Mutations in a nanobody against a Cellulomonas cupin domain-containing protein

The target is a cupin domain-containing protein from Cellulomonas, represented by this sequence: MVDDTFGAMACWLDPGTRTSPDEHNQRELVIVQDGAGTIESDGVVELLAAGDVLLIERGHPHVLEASATGLTWLSVYWPRVEVPA

The starting nanobody, numbered sequentially along its chain, is: QVKLEESGGGSVQTGGSLRLTCAASGRTSSIYAMGWFRQAPGKEREFVSGISWDGHLSGYADSVKGRFTISRDNAKNTVDLQMNSLKPEDTAIYYCAAAEKPGLLWDEERYDYWGQGTQVTVSS

All structures and outcomes here are computed predictions, not measurements, and real binding may differ.

1. Carrying p.Tyr32Asp and p.Ser58Thr, the binder is predicted to interact more strongly with the target than the starting design does. In CDR1, Tyr32 has no steady partner, whereas Asp32 hydrogen-bonds to target Ser20. In CDR2, Thr58 keeps serine's backbone hydrogen bond with target Trp12, and elsewhere binder Asp62 settles against target Ala8. The new bond may help, but neither mutation is tested alone. This design becomes the running best.

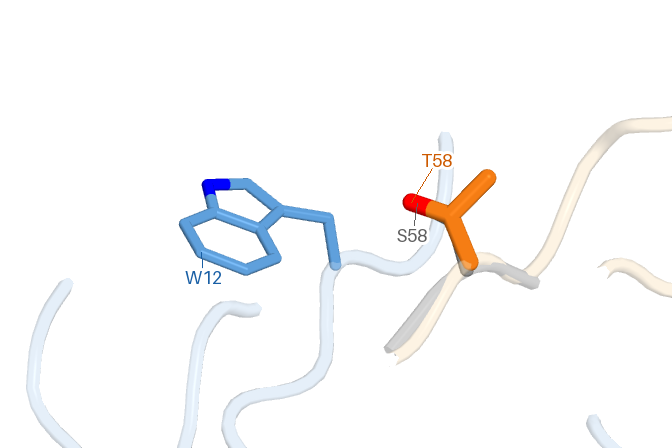
The p.Ser58Thr site beside target Trp12, with the old side chain gray, the new one orange and the target blue. Each close-up shows one of several predicted models, with close polar atoms joined by dashes; the text goes by what most predictions agree on, which may be fewer bonds.

2. The predicted verdict on p.Leu57Phe with p.Leu104Asn is greatly reduced binding. Binder Leu57 in CDR2 rests against target Leu13, Thr19 and Trp73, while Leu104 in CDR3 lies on target Asp22 and His24. The variant cannot be placed reliably, so crowding by phenylalanine and lost packing with asparagine are only possibilities. Neither mutation is kept.

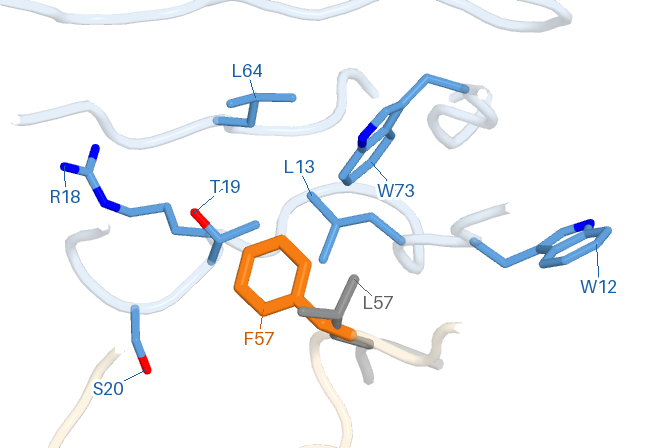
The p.Leu57Phe mutation, overlaid on the earlier design's pose, near target Leu13, Thr19 and Trp73.

3. Together, p.His56Met and p.Trp106Leu are expected to weaken the complex greatly. Binder His56 in CDR2 hydrogen-bonds to target Asp14, and Trp106 in CDR3 spans target Met9, Glu28, Ser75 and Tyr77 while bonding to Gln26. Both replacements give up a ring with a hydrogen-bond donor, which may matter, although no dependable pose emerges. Both are discarded.

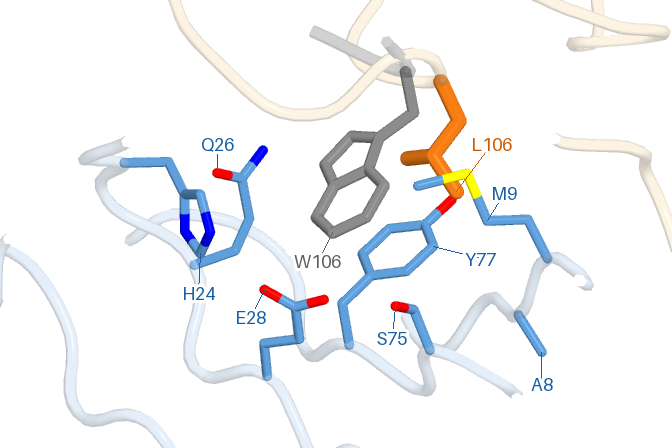
The p.Trp106Leu site with target Met9, Gln26, Glu28 and Tyr77.

4. In the variant with p.Thr58Pro and p.Trp106Ile, the binder's modelled hold on the target is much weaker. Its placement is uncertain, but proline lacks an amide hydrogen and could disturb backbone pairing with target Trp12, while isoleucine offers target Met9 and Tyr77 less surface than tryptophan. Design 1 remains the running best.

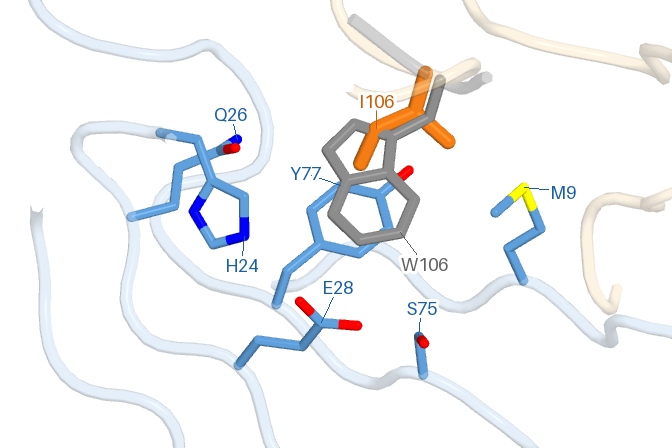
The p.Trp106Ile mutation, overlaid on the earlier design's pose, near target Met9 and Tyr77.

5. Carrying p.Leu57Val, the binder forms a predicted interaction far weaker than that of the running best. Valine is still hydrophobic but is shorter and branches nearer the backbone, so it may fail to reach target Leu13, Thr19 and Trp73. No trustworthy pose is available to confirm this, and leucine stays.

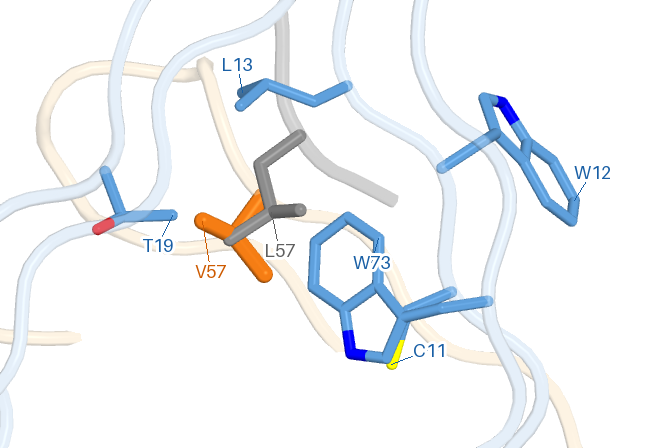
The p.Leu57Val site with target Leu13, Thr19 and Trp73.

6. The computed verdict on p.Gly103Asn is greatly improved binding. Local contacts do not explain it, since this CDR3 glycine only grazes target Ser20, Pro21 and Asp22, and asparagine only grazes Asp22. However, binder Arg110 gains salt bridges to target Asp22 and Glu82 and a hydrogen bond to the Glu23 backbone, while binder Asp62 leaves target Ala8. Replacing flexible glycine may favor a loop shape that presents the arginine to this acidic patch. This design becomes the running best.

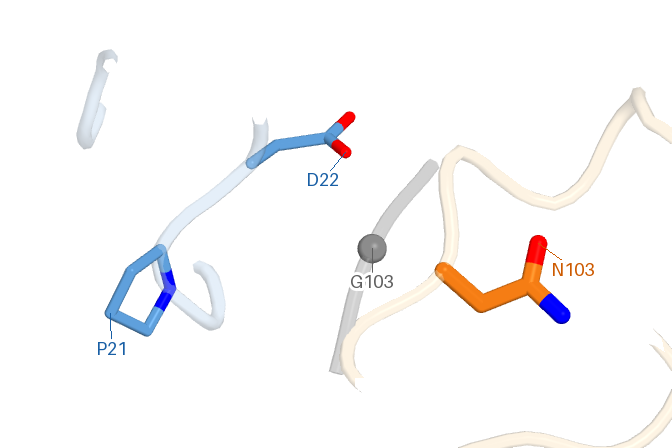
The p.Gly103Asn site beside target Pro21 and Asp22.

7. The mutation p.Leu57Thr is expected to weaken the complex. Leucine's packing against target Leu13, Thr19 and Trp73 gives way to glancing contacts, and binder Arg110 loses its bridge to target Asp22. As with valine, a short, branched side chain seems unable to fill this largely hydrophobic site. The mutation is dropped.

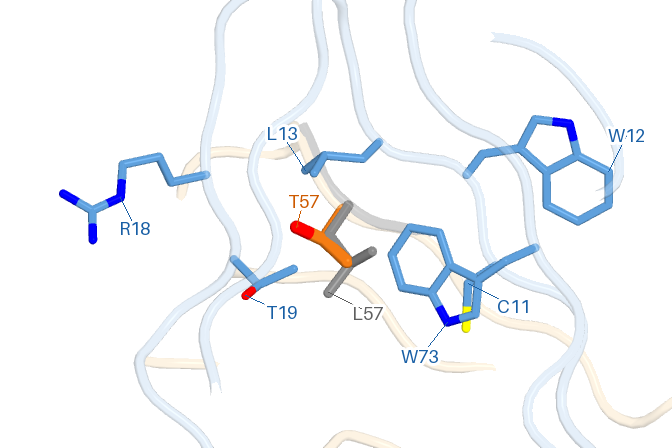
The p.Leu57Thr site with target Trp12, Leu13, Arg18, Thr19 and Trp73.

8. In the variant with p.His56Trp and p.Asp107His, the binder's predicted hold is much weaker. Binder His56 lies against target Asp14 and Thr17, bonding to Asp14, while Asp107 in CDR3 sits near the like charge of target Glu82. Tryptophan's bulk might outweigh any relief of that repulsion, but the pose is unresolved and the effects cannot be separated. Neither is retained.

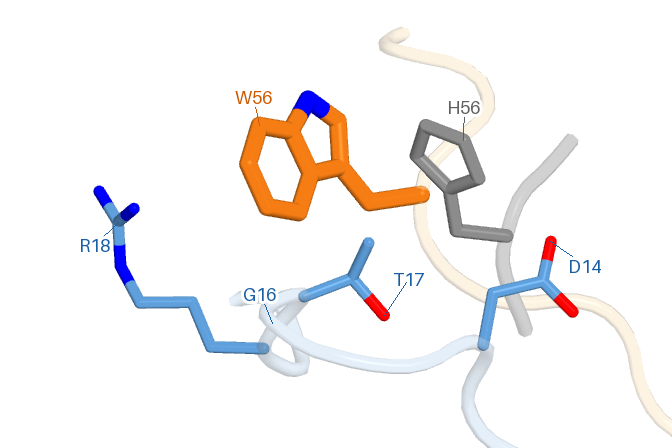
The p.His56Trp site beside target Asp14 and Thr17.

9. Carrying p.Arg110Gln, the binder forms a modelled interaction weaker than that of the running best. Neutral glutamine in CDR3 loses the salt bridges to target Asp22 and Glu82 and merely brushes Glu23. Binder Asp32 also loses its bond to target Ser20, although binder Asp62 regains a backbone bond with target Ala8. The acidic patch appears to favor a long, positive side chain, and arginine stays.

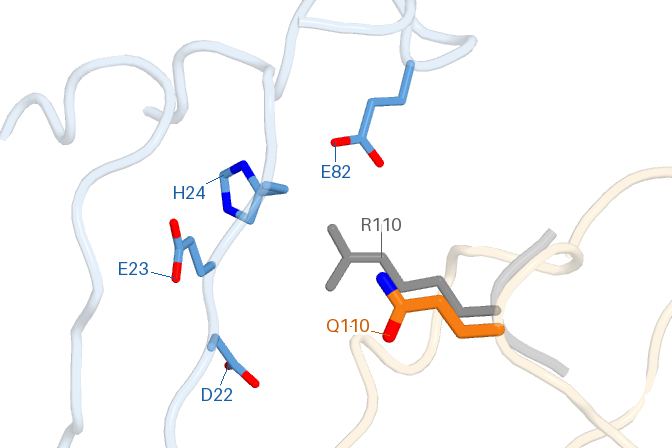
The p.Arg110Gln site with target Asp22, Glu23, His24 and Glu82.

10. The predicted verdict on p.Asp32Glu, p.Gly55Leu and p.Leu104Ile is sharply reduced binding. The longer Glu32 loses the bond to target Ser20, while Ile104 keeps leucine's packing partners. In CDR2, Gly55 only skims target Asp14, whereas Leu55 presses on target Thr19 and Ser20. Binder Leu57 loses target Thr19, perhaps displaced by this new neighbor, and binder Arg110 loses its bridge to target Asp22. All three mutations are discarded.

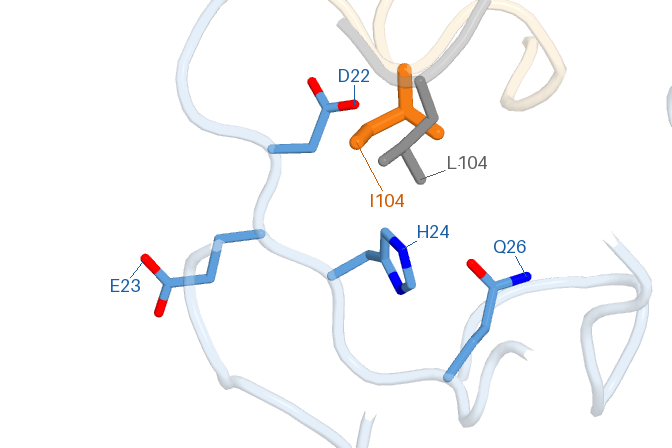
The p.Leu104Ile site beside target Asp22 and His24.

11. Together, p.Thr58Ile and p.Trp106Leu are expected to weaken the complex substantially. Binder Ile58 preserves the backbone bond with target Trp12. Binder Leu106 still meets target Met9 and Tyr77 but lacks tryptophan's packing against His24 and Glu28 and its bond to Gln26. That smaller footprint is the likelier cause, though it is not isolated. Design 6 remains the running best.

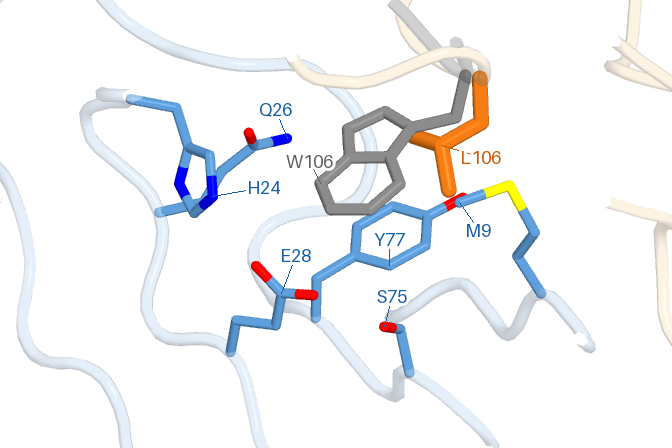
The p.Trp106Leu site with target Met9, His24, Gln26, Glu28 and Tyr77.

12. In the variant with p.Asn103Gly and p.Trp106Tyr, the binder's computed hold is much weaker. With glycine restored, binder Arg110 loses its links to target Asp22, Glu23 and Glu82, supporting an indirect role for the asparagine. Tyrosine, although aromatic, keeps only target Met9 and Tyr77 among tryptophan's partners. Both changes may contribute, and neither is kept.

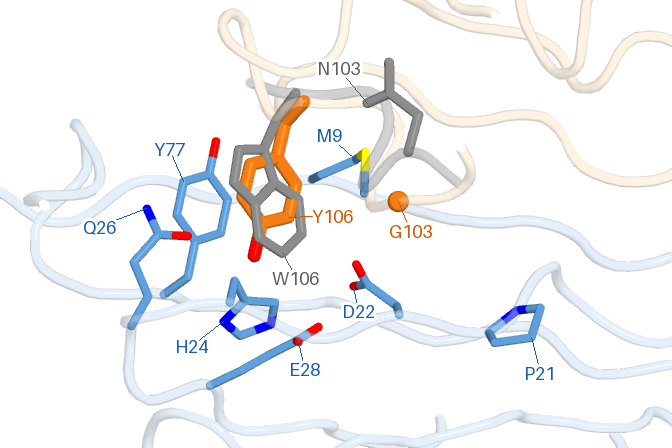
The p.Trp106Tyr and p.Asn103Gly sites with target Met9, Pro21, Asp22 and Tyr77.

13. Carrying p.Leu57Met, p.Gly59Asn and p.Trp106His, the binder is predicted to interact far more weakly than the running best. The mutations put a more flexible chain by target Leu13, add bulk where a CDR2 glycine skirts target Met9 to Cys11, and shrink the ring facing target Tyr77. With no reliable pose, the contacts cannot apportion the loss. All three are dropped.

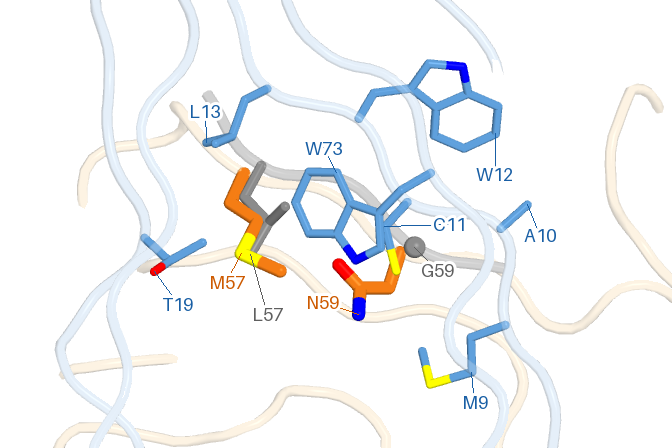
The p.Leu57Met and p.Gly59Asn sites with target Met9, Cys11, Leu13 and Trp73.

14. The modelled verdict on p.Met34Val with p.Leu104Pro is improved binding. Position 34 in CDR1 has no steady target contact with either residue, and Pro104 lies on target Asp22 and His24 as leucine does. Binder Pro102 gains packing against target Pro21, while binder Arg110 loses its bridge to target Asp22. Proline may stiffen CDR3 usefully, though an internal effect of valine is also possible. This design becomes the running best.

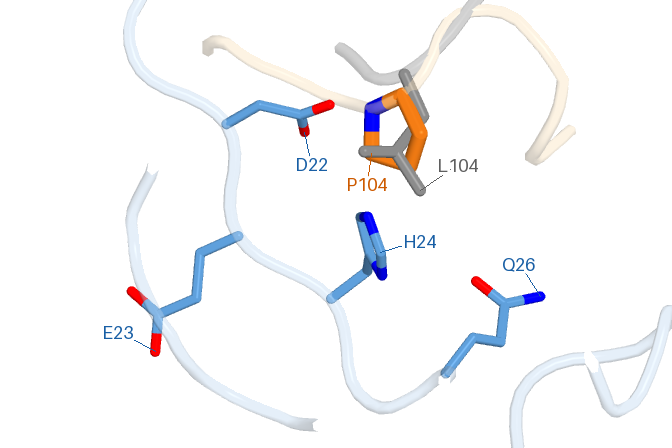
The p.Leu104Pro site beside target Asp22 and His24.

15. The mutation p.Lys101Arg is expected to leave the complex essentially unchanged. Neither residue at this CDR3 position makes lasting contact with the target, and the positive charge is conserved, which probably explains the indifference. The running best keeps lysine.

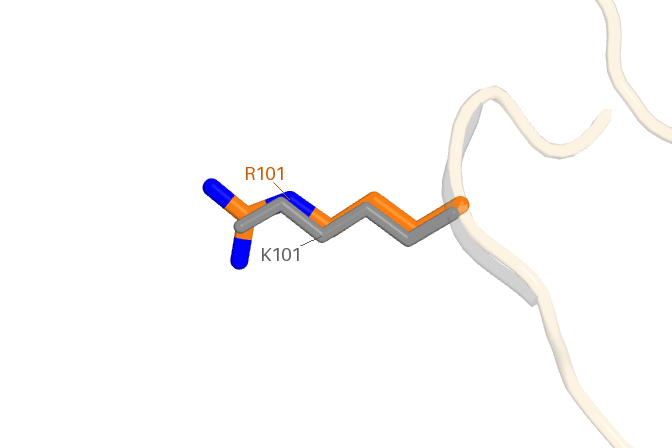
The p.Lys101Arg site, with no target residue close enough to be drawn.

16. In the p.Gly59Phe variant, the binder's predicted hold is much weaker. Phenylalanine packs against target Met9 and Cys11, which glycine scarcely reaches, but binder Leu105 loses target Met9 and binder Pro102 loses target Ser20. Between the backbone-bonded binder residues 58 and 60, a large ring may act as a wedge that displaces CDR3. Glycine stays.

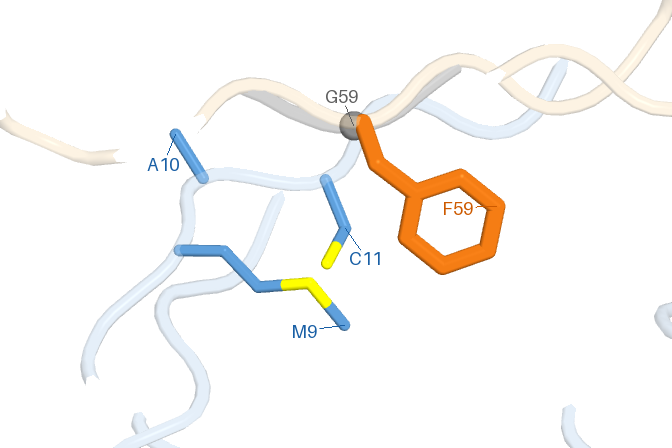
The p.Gly59Phe site with target Met9, Ala10 and Cys11.

17. Carrying p.Pro102Gly, p.Pro104Thr and p.Asp107Gly, the binder forms a predicted interaction stronger than that of the running best. Binder Thr104 stays against target His24 and, unlike proline, hydrogen-bonds to target Asp22 through both backbone and side chain. Gly107 removes the negative charge near target Glu82, while Gly102 gives up packing against target Ser20 and Pro21. Binder Asn103 now rests on target Ser20 and binder Arg110 on target His24, though binder Trp106 loses packing against target Gln26. New bonds and reduced repulsion plausibly outweigh the losses, but no mutation can be credited alone. All three are kept.

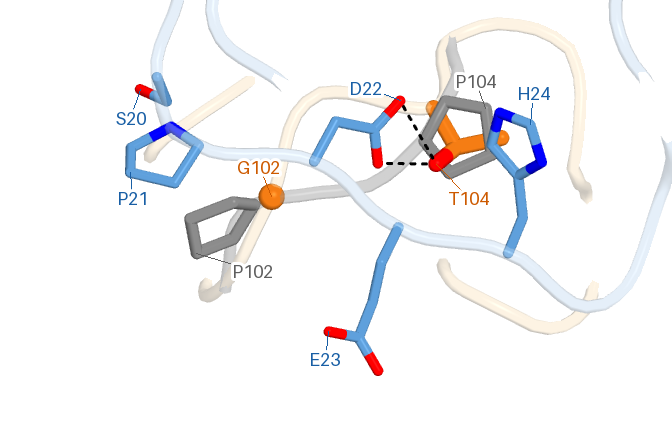
The p.Pro104Thr and p.Pro102Gly sites with target Ser20, Pro21, Asp22 and His24.

Design 17 is the best overall, with a confidently modelled interface and much stronger predicted binding than the start. Relative to the start, it carries p.Tyr32Asp, p.Met34Val, p.Ser58Thr, p.Pro102Gly, p.Gly103Asn, p.Leu104Thr and p.Asp107Gly.

Its sequence is: QVKLEESGGGSVQTGGSLRLTCAASGRTSSIDAVGWFRQAPGKEREFVSGISWDGHLTGYADSVKGRFTISRDNAKNTVDLQMNSLKPEDTAIYYCAAAEKGNTLWGEERYDYWGQGTQVTVSS

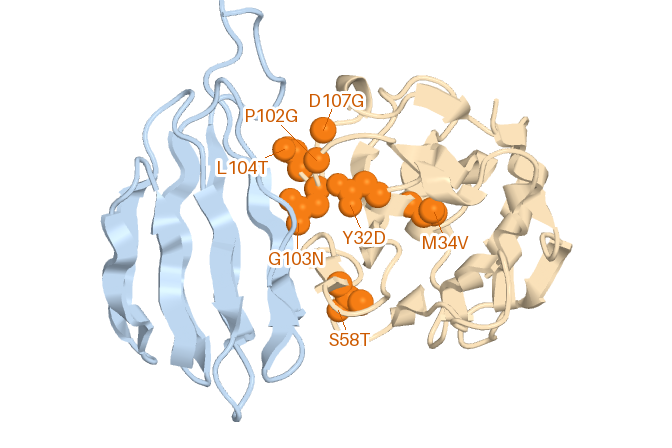
The whole final complex, with the target pale blue, the binder pale orange and side chains that differ from the start as orange spheres.

The predictions favor a binder whose backbone at His56, Thr58 and Tyr60 pairs with target Asp14, Trp12 and Ala10. Along this stretch they favor leucine at binder position 57, reaching target Leu13, Thr19 and Trp73, and glycine at 59. Binder Phe47, Leu105 and Trp106 supply hydrophobic contact with target Met9, and the tryptophan also bonds to target Gln26. Every design replacing it fares much worse, although always alongside other mutations.

On the target's acidic loops, the predictions favor a positive binder Arg110, apparently positioned by Asn103. Less certainly, because the mutations come in groups, they favor aspartate at binder position 32, a small hydrogen-bond donor at 104 and no negative charge at 107. They disfavor shortening Leu57, adding a bulky ring at 59, shrinking Trp106 and neutralizing Arg110, as well as new packing that comes at the expense of established contacts.